Binder mutations against a carboxymuconolactone decarboxylase-like domain-containing protein

Target sequence: MTSTSRARIEPGRLRELGPVNWVVWQVLSRVAGVPDAHLFSTLGRTRGLFRGWLHFSGKLMPGGRLPRHESELVIIRVAHLRGCEYEMDHHIRLGRRAGVTPEILDRLRIGPADPAWTPKHRALLDAVDQLTTTRDIDDAAWAELAEYYDERELVEIVLLVNQYEGLAATITALRIQRDRF

Starting binder sequence: MSYMERIFDKREQLIKLRKENPDDVDLAYVLMWLFFLAIMVLFADITGENFFTKEELKEDFDLGIEILKKNGSNPEAIKVLKELKEIVLEKFN

Co-folded model of the target and the binder:
């Protein structure tokens, strides 16, 4: 329902992005396989803030310690829980190539209650669900997650969940329109 | 060739290799990350944004290359990315 409205903020062009962000947007869109990555052309209006955001985002993913398969499990689960079609469009494609098969995607739609998850992935998805719904992870869920992930990975999981939770809210609030592939 | 021309030439080579390896999600992520860094280096004098040192860039490129090696990415893509790394690091001399 919500993502059918027109954009609240028009994607920027050269004037709004400035020359640096315009080059960034053009290059990264083509690498992403789209002619106009609306997320980048919208956020790029913020000039240096956007470049700072991209720098942080790259250090977290792919620059983080969490394996790509598990990162996609997190991202797609968040996108599903928030109904963020923009993130879903991109990450179904990327997740499929990281081993998120249609069967695993079906399990992601059910969530951690699906009996086919390994204990590790169930703990991960339970943490995702708690963090996105209650803004915390309870002690039992935290203890279970900590059986599988070291302290650095635990911090990165929380940062990754919150990054994509906040991004979904940003995309929705700004009415960022879905990309054409 | 100029710095810009050199990094865009490497970009074209890597995009071709990306298309030839459509199942390699790590290549897509690593390319987006490392080309953003290369572009930041291109414009550092204009923006005044010095977020990183030469050593940080080396570490980031090395990490991206290691991700691709661990994932079993096409060796030719890894080779071209190593060449991109050298082009970017030369800018800091």
């Amino acid at each position: 329902m919500t993502s059918t409205s027109r954009a609240r903020i028009e994607p920027g062009r050269l004037r709004e992005l400035g020359p640096v962000n315009w080059v960034v947007w053009q290059v990264l869109s083509r690498v992403a396989g789209v002619p106009d990555a609306h997320l980048f052309s919208t956020l790029g209006r913020t000039r240096g803030l956007f470049r700072g955001w991209l720098h942080f985002s790259g250090k977290l993913m792919p620059g983080g310690r969490l394996p790509r398969h598990e990162s996609e499990l997190v991202i797609i689960r968040v996108a599903h829980l928030r109904g963020c079609e923009y993130e879903m469009d991109h990450h179904i494609r990327l997740g499929r190539r990281a081993g998120v098969t249609p069967e695993i995607l079906d399990r992601l739609r059910i969530g951690p209650a699906d009996p086919a998850w390994t204990p590790k992935h169930r703990a991960l998805l339970d943490a995702v669900d708690q963090l996105t719904t209650t803004r915390d992870i309870d002690d039992a869920a935290w203890a279970e997650l900590a059986e599988y992930y070291d302290e650095r990975e635990l911090v990165e999981i929380v940062l990754l969940v919150n990054q994509y939770e906040g991004l979904a809210a940003t995309i929705t609030a700004l009415r960022i329109q879905r990309d054409r592939f | 060739m100029s710095y810009m021309e050199r990094i865009f030439d490497k970009r074209e080579q890597l995009i071709k290799l990306r298309k030839e390896n459509p199942d390699d999600v790590d290549l897509a992520y690593v390319l987006m990350w490392l080309f953003f860094l290369a572009i930041m280096v291109l414009f550092a004098d204009i923006t005044g944004e010095n977020f990183f040192t030469k050593e940080e860039l080396k570490e980031d490129f090395d990490l991206g290359i290691e991700i691709l090696k661990k994932n079993g990415s096409n060796p030719e893509a890894i080779k071209v990315l190593k060449e991109l790394k050298e082009i970017v690091l030369e800018k800091f001399n």

All structures and binding effects here are computed predictions, not experimental measurements.

Binder D26 forms a salt bridge with target R68, and binder F52 rests on target H55. Do D26->E and F52->E enhance binding? Yes, predicted binding is greatly enhanced, and this design becomes the template for further mutations. E26 keeps the bridge and reaches target L94, while E52 adds a hydrogen bond to H55. Longer reach, a polar partner for histidine, or both may be responsible.

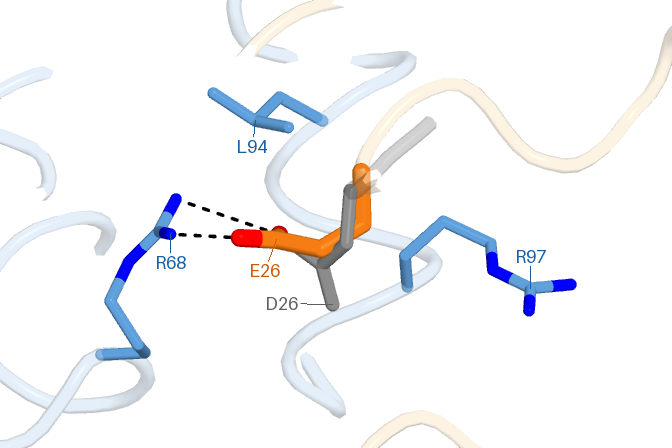
D26->E near target R68, L94 and R97, with the old binder overlaid on the new pose (old side chain gray, new orange, target blue). Only one of the repeated predictions is pictured each time, with dashes for its possible hydrogen bonds; the discussion ignores those that don't recur across predictions.

Binder W33 lies against target G58, P62 and G63. Does W33->A improve affinity? No, predicted affinity drops sharply, and the binder cannot be placed reliably. A broad ring probably covers this glycine-rich surface as a methyl group cannot.

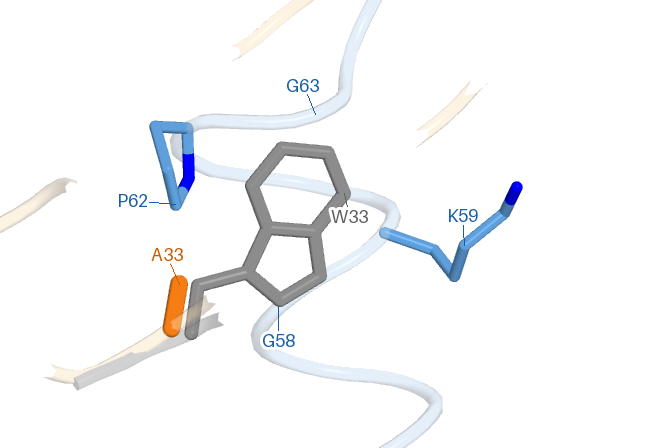
W33->A overlaid on the earlier pose, near target G58, P62 and G63.

Binder D60 pairs with target K59. Is D60->E favourable? It is predicted to be neutral. The salt bridge persists, suggesting that either acid serves here.

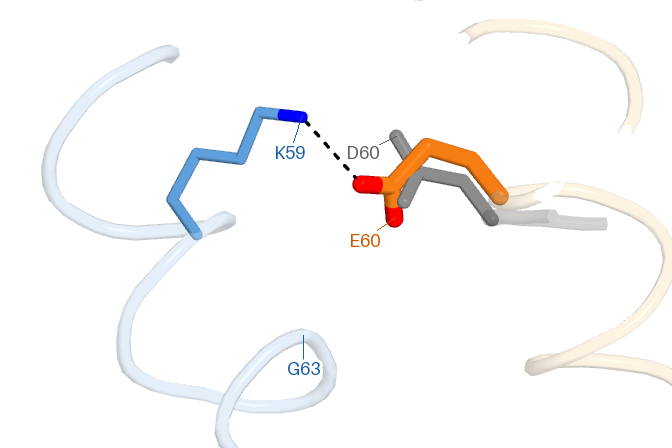
D60->E beside target K59 and G63.

Binder F51 touches target R51, G52 and H55, and binder I67 touches target P62. Is binding enhanced by F51->N with I67->W? No, modelled binding is greatly diminished, with no dependable bound arrangement. The cause could be the lost ring at 51, crowding at 67, or both.

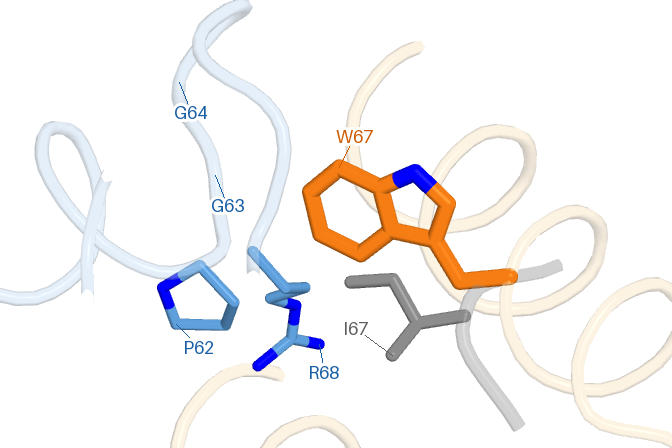
I67->W near target P62, G63, G64 and R68.

Binder R18 hydrogen-bonds to the backbone of target V31 and A32, while binder V25 meets target R93, L94 and R97. Do R18->L and V25->Y improve affinity? No, predicted affinity is about steady. L18 rests against target V31, and Y25 against target L94, R97 and A98. New packing may offset the lost hydrogen bonds.

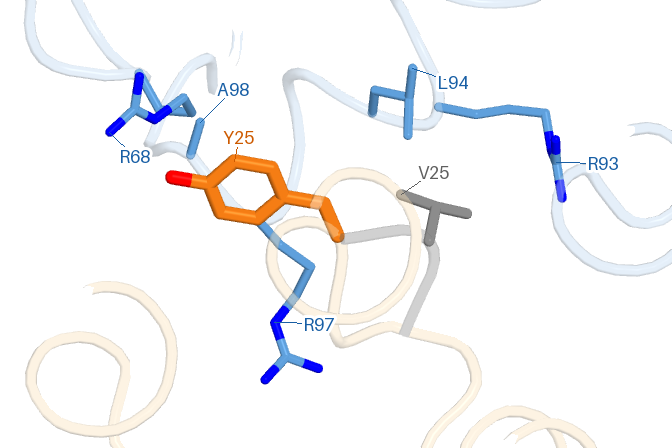
V25->Y among target R93, L94, R97 and A98.

M32, on the binder's second helix, contacts target L28 and A32. Is M32->Y a favourable change? Yes, the prediction is favourable, and Y32 joins the template. It meets target L28 and F40, while binder Y29 gains a hydrogen bond to target H91. The ring may fill this hydrophobic patch more fully.

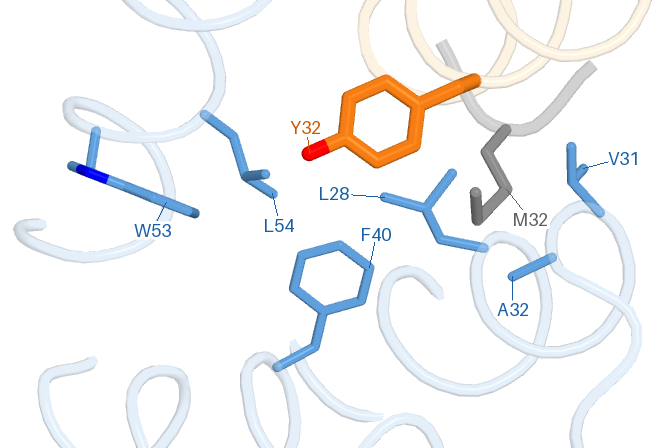
M32->Y near target L28, A32 and F40.

Binder P22, in a loop, has no lasting target contact, while binder Y29 hydrogen-bonds to target E72 and H91. Do P22->E and Y29->F enhance binding? No, predicted binding is diminished. E22 also finds no steady partner. F29 retains the ring's packing against target M61, P62, R68 and L94 but loses the hydrogen bonds. The missing hydroxyl is the likelier cause, though it is not tested alone.

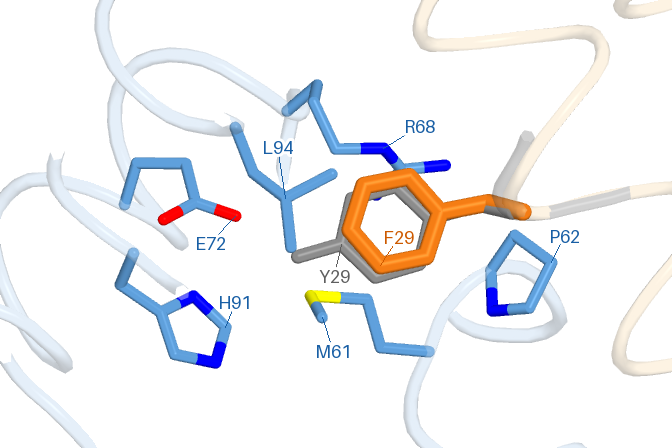
Y29->F among target M61, P62, E72 and H91.

Binder W33 covers target G58, P62 and G63, and binder M40 leans on target R51. Does affinity improve with W33->R and M40->V? No, computed affinity drops steeply, and the binder's placement becomes uncertain. Losing the aromatic ring may again matter, but the shorter valine could contribute.

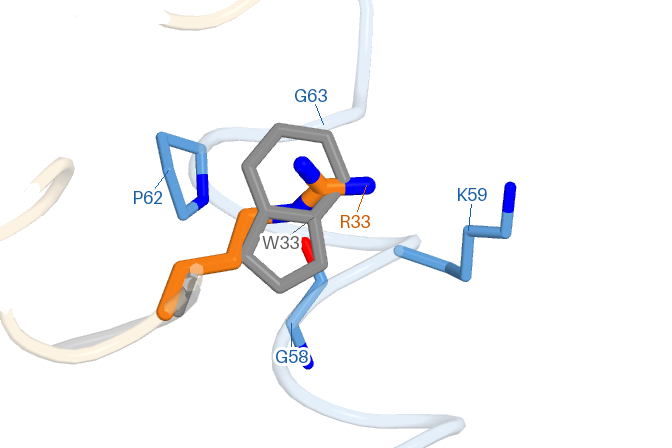
W33->R overlaid on the earlier pose, near target G58, K59, P62 and G63.

Binder I15 touches target R30, and binder D60 bridges to target K59. Are I15->W and D60->W favourable together? No, they are predicted to be strongly unfavourable, and no trustworthy complex emerges. Tryptophan cannot form the salt bridge, and either bulky ring might crowd the interface.

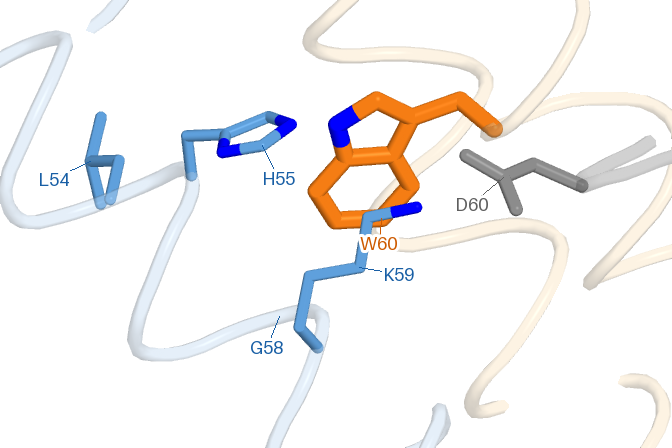
D60->W near target H55, G58 and K59.

Binder R18 hydrogen-bonds to the backbone of target V31, and binder E26 both bridges to and lies along target R68. Do R18->H and E26->D enhance binding? No, modelled binding is diminished. The hydrogen bond and bridge survive, but D26 loses the packing against R68, and binder D23 loses its packing against target R97. Glutamate's length may matter, although H18 could share the cost.

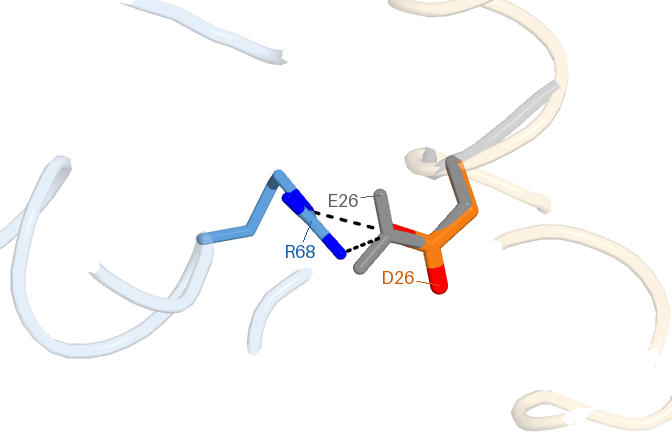
E26->D beside target R68.

Binder Y32 contacts target L28 and F40, and binder E52 hydrogen-bonds to target H55. Do Y32->I and E52->Y improve affinity? No, predicted affinity drops substantially. I32 touches target L28, V31 and A32, and Y52 still bonds to H55. Some packing elsewhere is lost, but the contacts do not readily explain so large a fall.

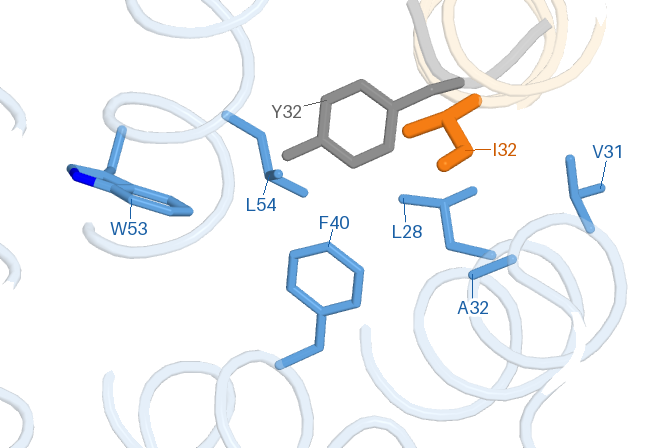
Y32->I near target L28, V31, A32 and F40.

L63, on the binder's third helix, rests on target G63. Is L63->K favourable? No, the prediction is unfavourable. K63 keeps that contact and adds hydrogen bonds to the backbone of target G63 and G64. Elsewhere, binder R11 comes near the like-charged target R30, and binder D23 loses packing against target R97, which may outweigh the new bonds.

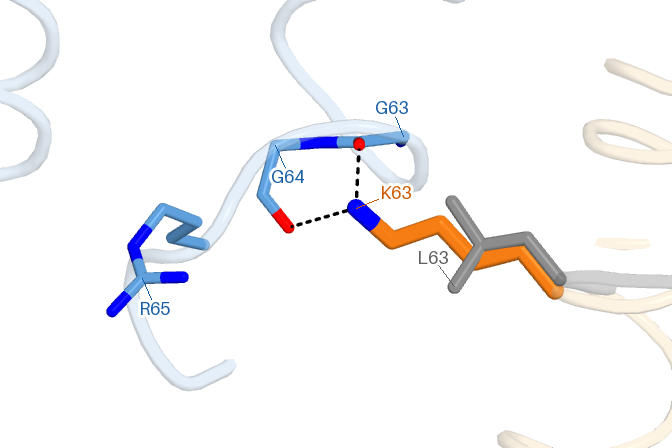
L63->K beside target G63, G64 and R65.

Binder L31 touches target V31, and binder E49 forms a salt bridge with target R51. Is binding enhanced by L31->Q with E49->F? No, computed binding is greatly diminished. Q31 still meets V31, while F49 lies against target H55. The bridge to R51 disappears, as does one between binder E12 and target R30. Lost charge pairing and a polar group on a hydrophobic patch may both count.

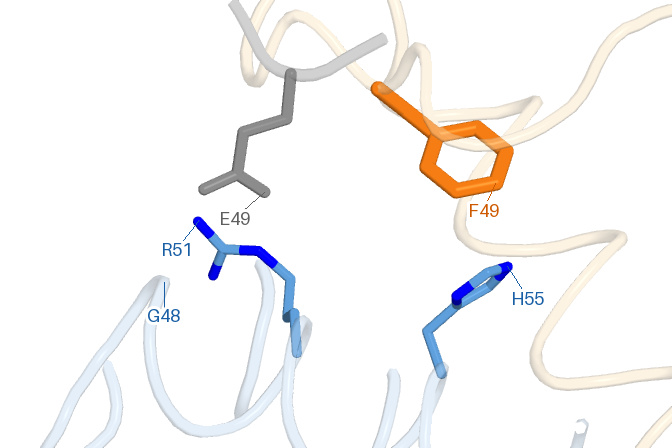
E49->F near target G48, R51 and H55.

Binder F36 sits among target V24, R51, L54 and H55, and binder F51 against target R51, G52 and H55. Do F36->W and F51->I improve affinity? No, predicted affinity drops sharply. W36 contacts target V24, L28 and L54, and I51 keeps only H55. Together they probably loosen the hold on the target helix bearing R51 and H55.

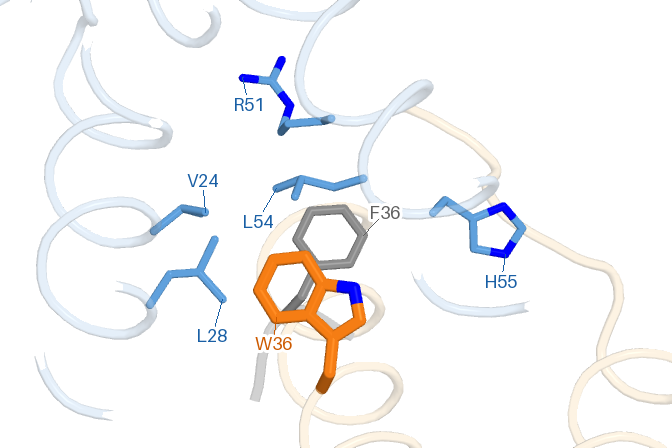
F36->W among target V24, L28, R51, L54 and H55.

Binder R11 only grazes target V23 and V27, and binder L63 rests on target G63. Is R11->I with L63->K favourable? Yes, the prediction is favourable, and both enter the template. I11 settles against target V27, binder F8 gains contact with target V23, and K63 again bonds to the target backbone. Since L63->K alone fares worse, the gain points to I11, which probably suits the valine surface and removes a positive charge near target R30.

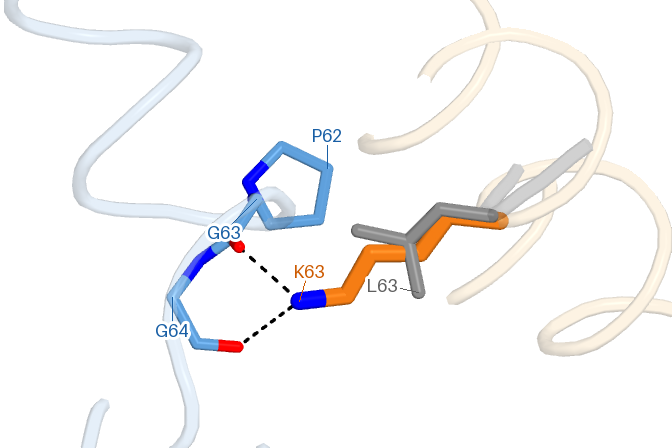
L63->K beside target P62, G63 and G64.

Binder F8 touches target V23, and binder F36 meets target V24, R51, L54 and H55. Do F8->N and F36->W enhance binding? No, modelled binding is diminished. N8 has no lasting contact, while W36 keeps the same neighbours. Lost hydrophobic cover at 8 or excess bulk at 36 could be responsible.

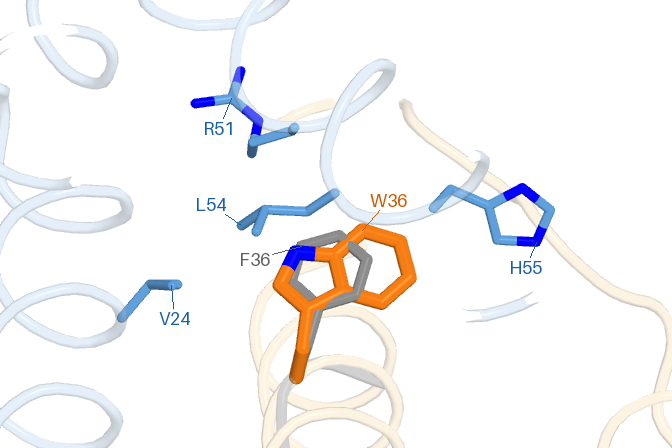
F36->W among target V24, R51, L54 and H55.

Binder Y32 now contacts target L28, V31 and A32, and binder W33 covers target G58, P62 and G63. Do Y32->M and W33->Y improve affinity? No, predicted affinity is about steady, and the template stays. M32 meets target L28, V31 and F40. Y33 retains G58 and P62 and hydrogen-bonds to target H55, suggesting that another aromatic ring can serve at 33, at least alongside M32.

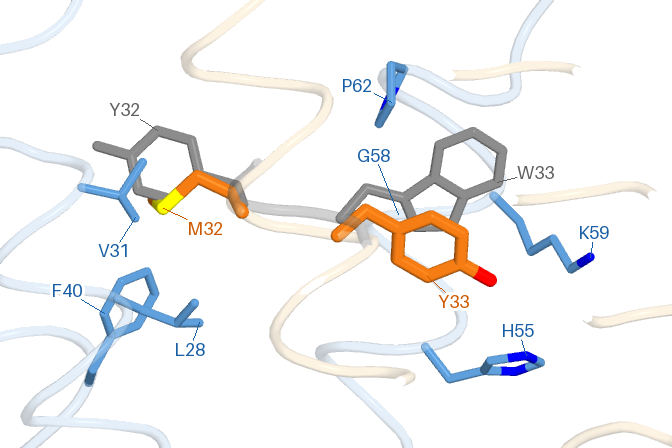
W33->Y and Y32->M near target L28, F40, H55, G58 and P62.

The best design overall carries R11->I, D26->E, M32->Y, F52->E and L63->K. It is predicted to bind far better than the starting binder, with a confidently modelled interface.

Final binder sequence: MSYMERIFDKIEQLIKLRKENPDDVELAYVLYWLFFLAIMVLFADITGENFETKEELKEDFDKGIEILKKNGSNPEAIKVLKELKEIVLEKFN

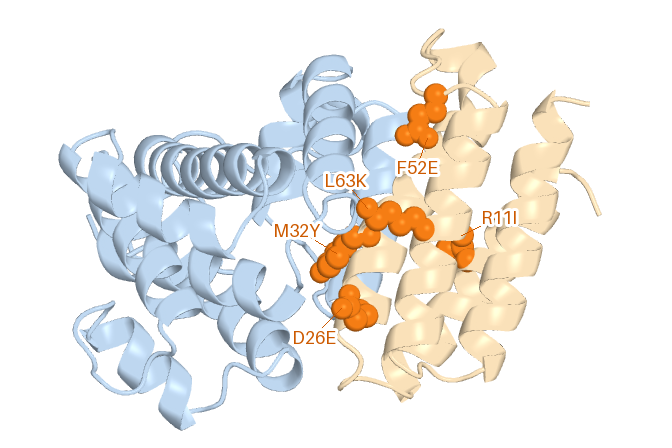
The final complex, with the target pale blue, the binder pale orange and side chains that differ from the start as orange spheres.

The predictions favour an interface carried by aromatic residues on the binder's second helix: Y29 bonding to target E72 and H91, Y32 beside target L28, a broad ring at 33 over target G58 and P62, and F36 against target L54 and H55, with the loop's F51 nearby. Hydrophobic binder residues at 8, 11, 31, 35, 39 and 43 cover the target's valine-rich helix.

Around this core, the predictions favour acids at binder positions 26, 49, 52 and 60, facing target R68, R51, H55 and K59 respectively. They argue against alanine at binder 33, and against lysine at 63 while R11 remains. Designs that lose the hydroxyl at 29, the ring at 51 or the acid at 49 or 60, or that put tryptophan at 15, 36 or 67, also fare worse, though these warnings rest on paired mutations.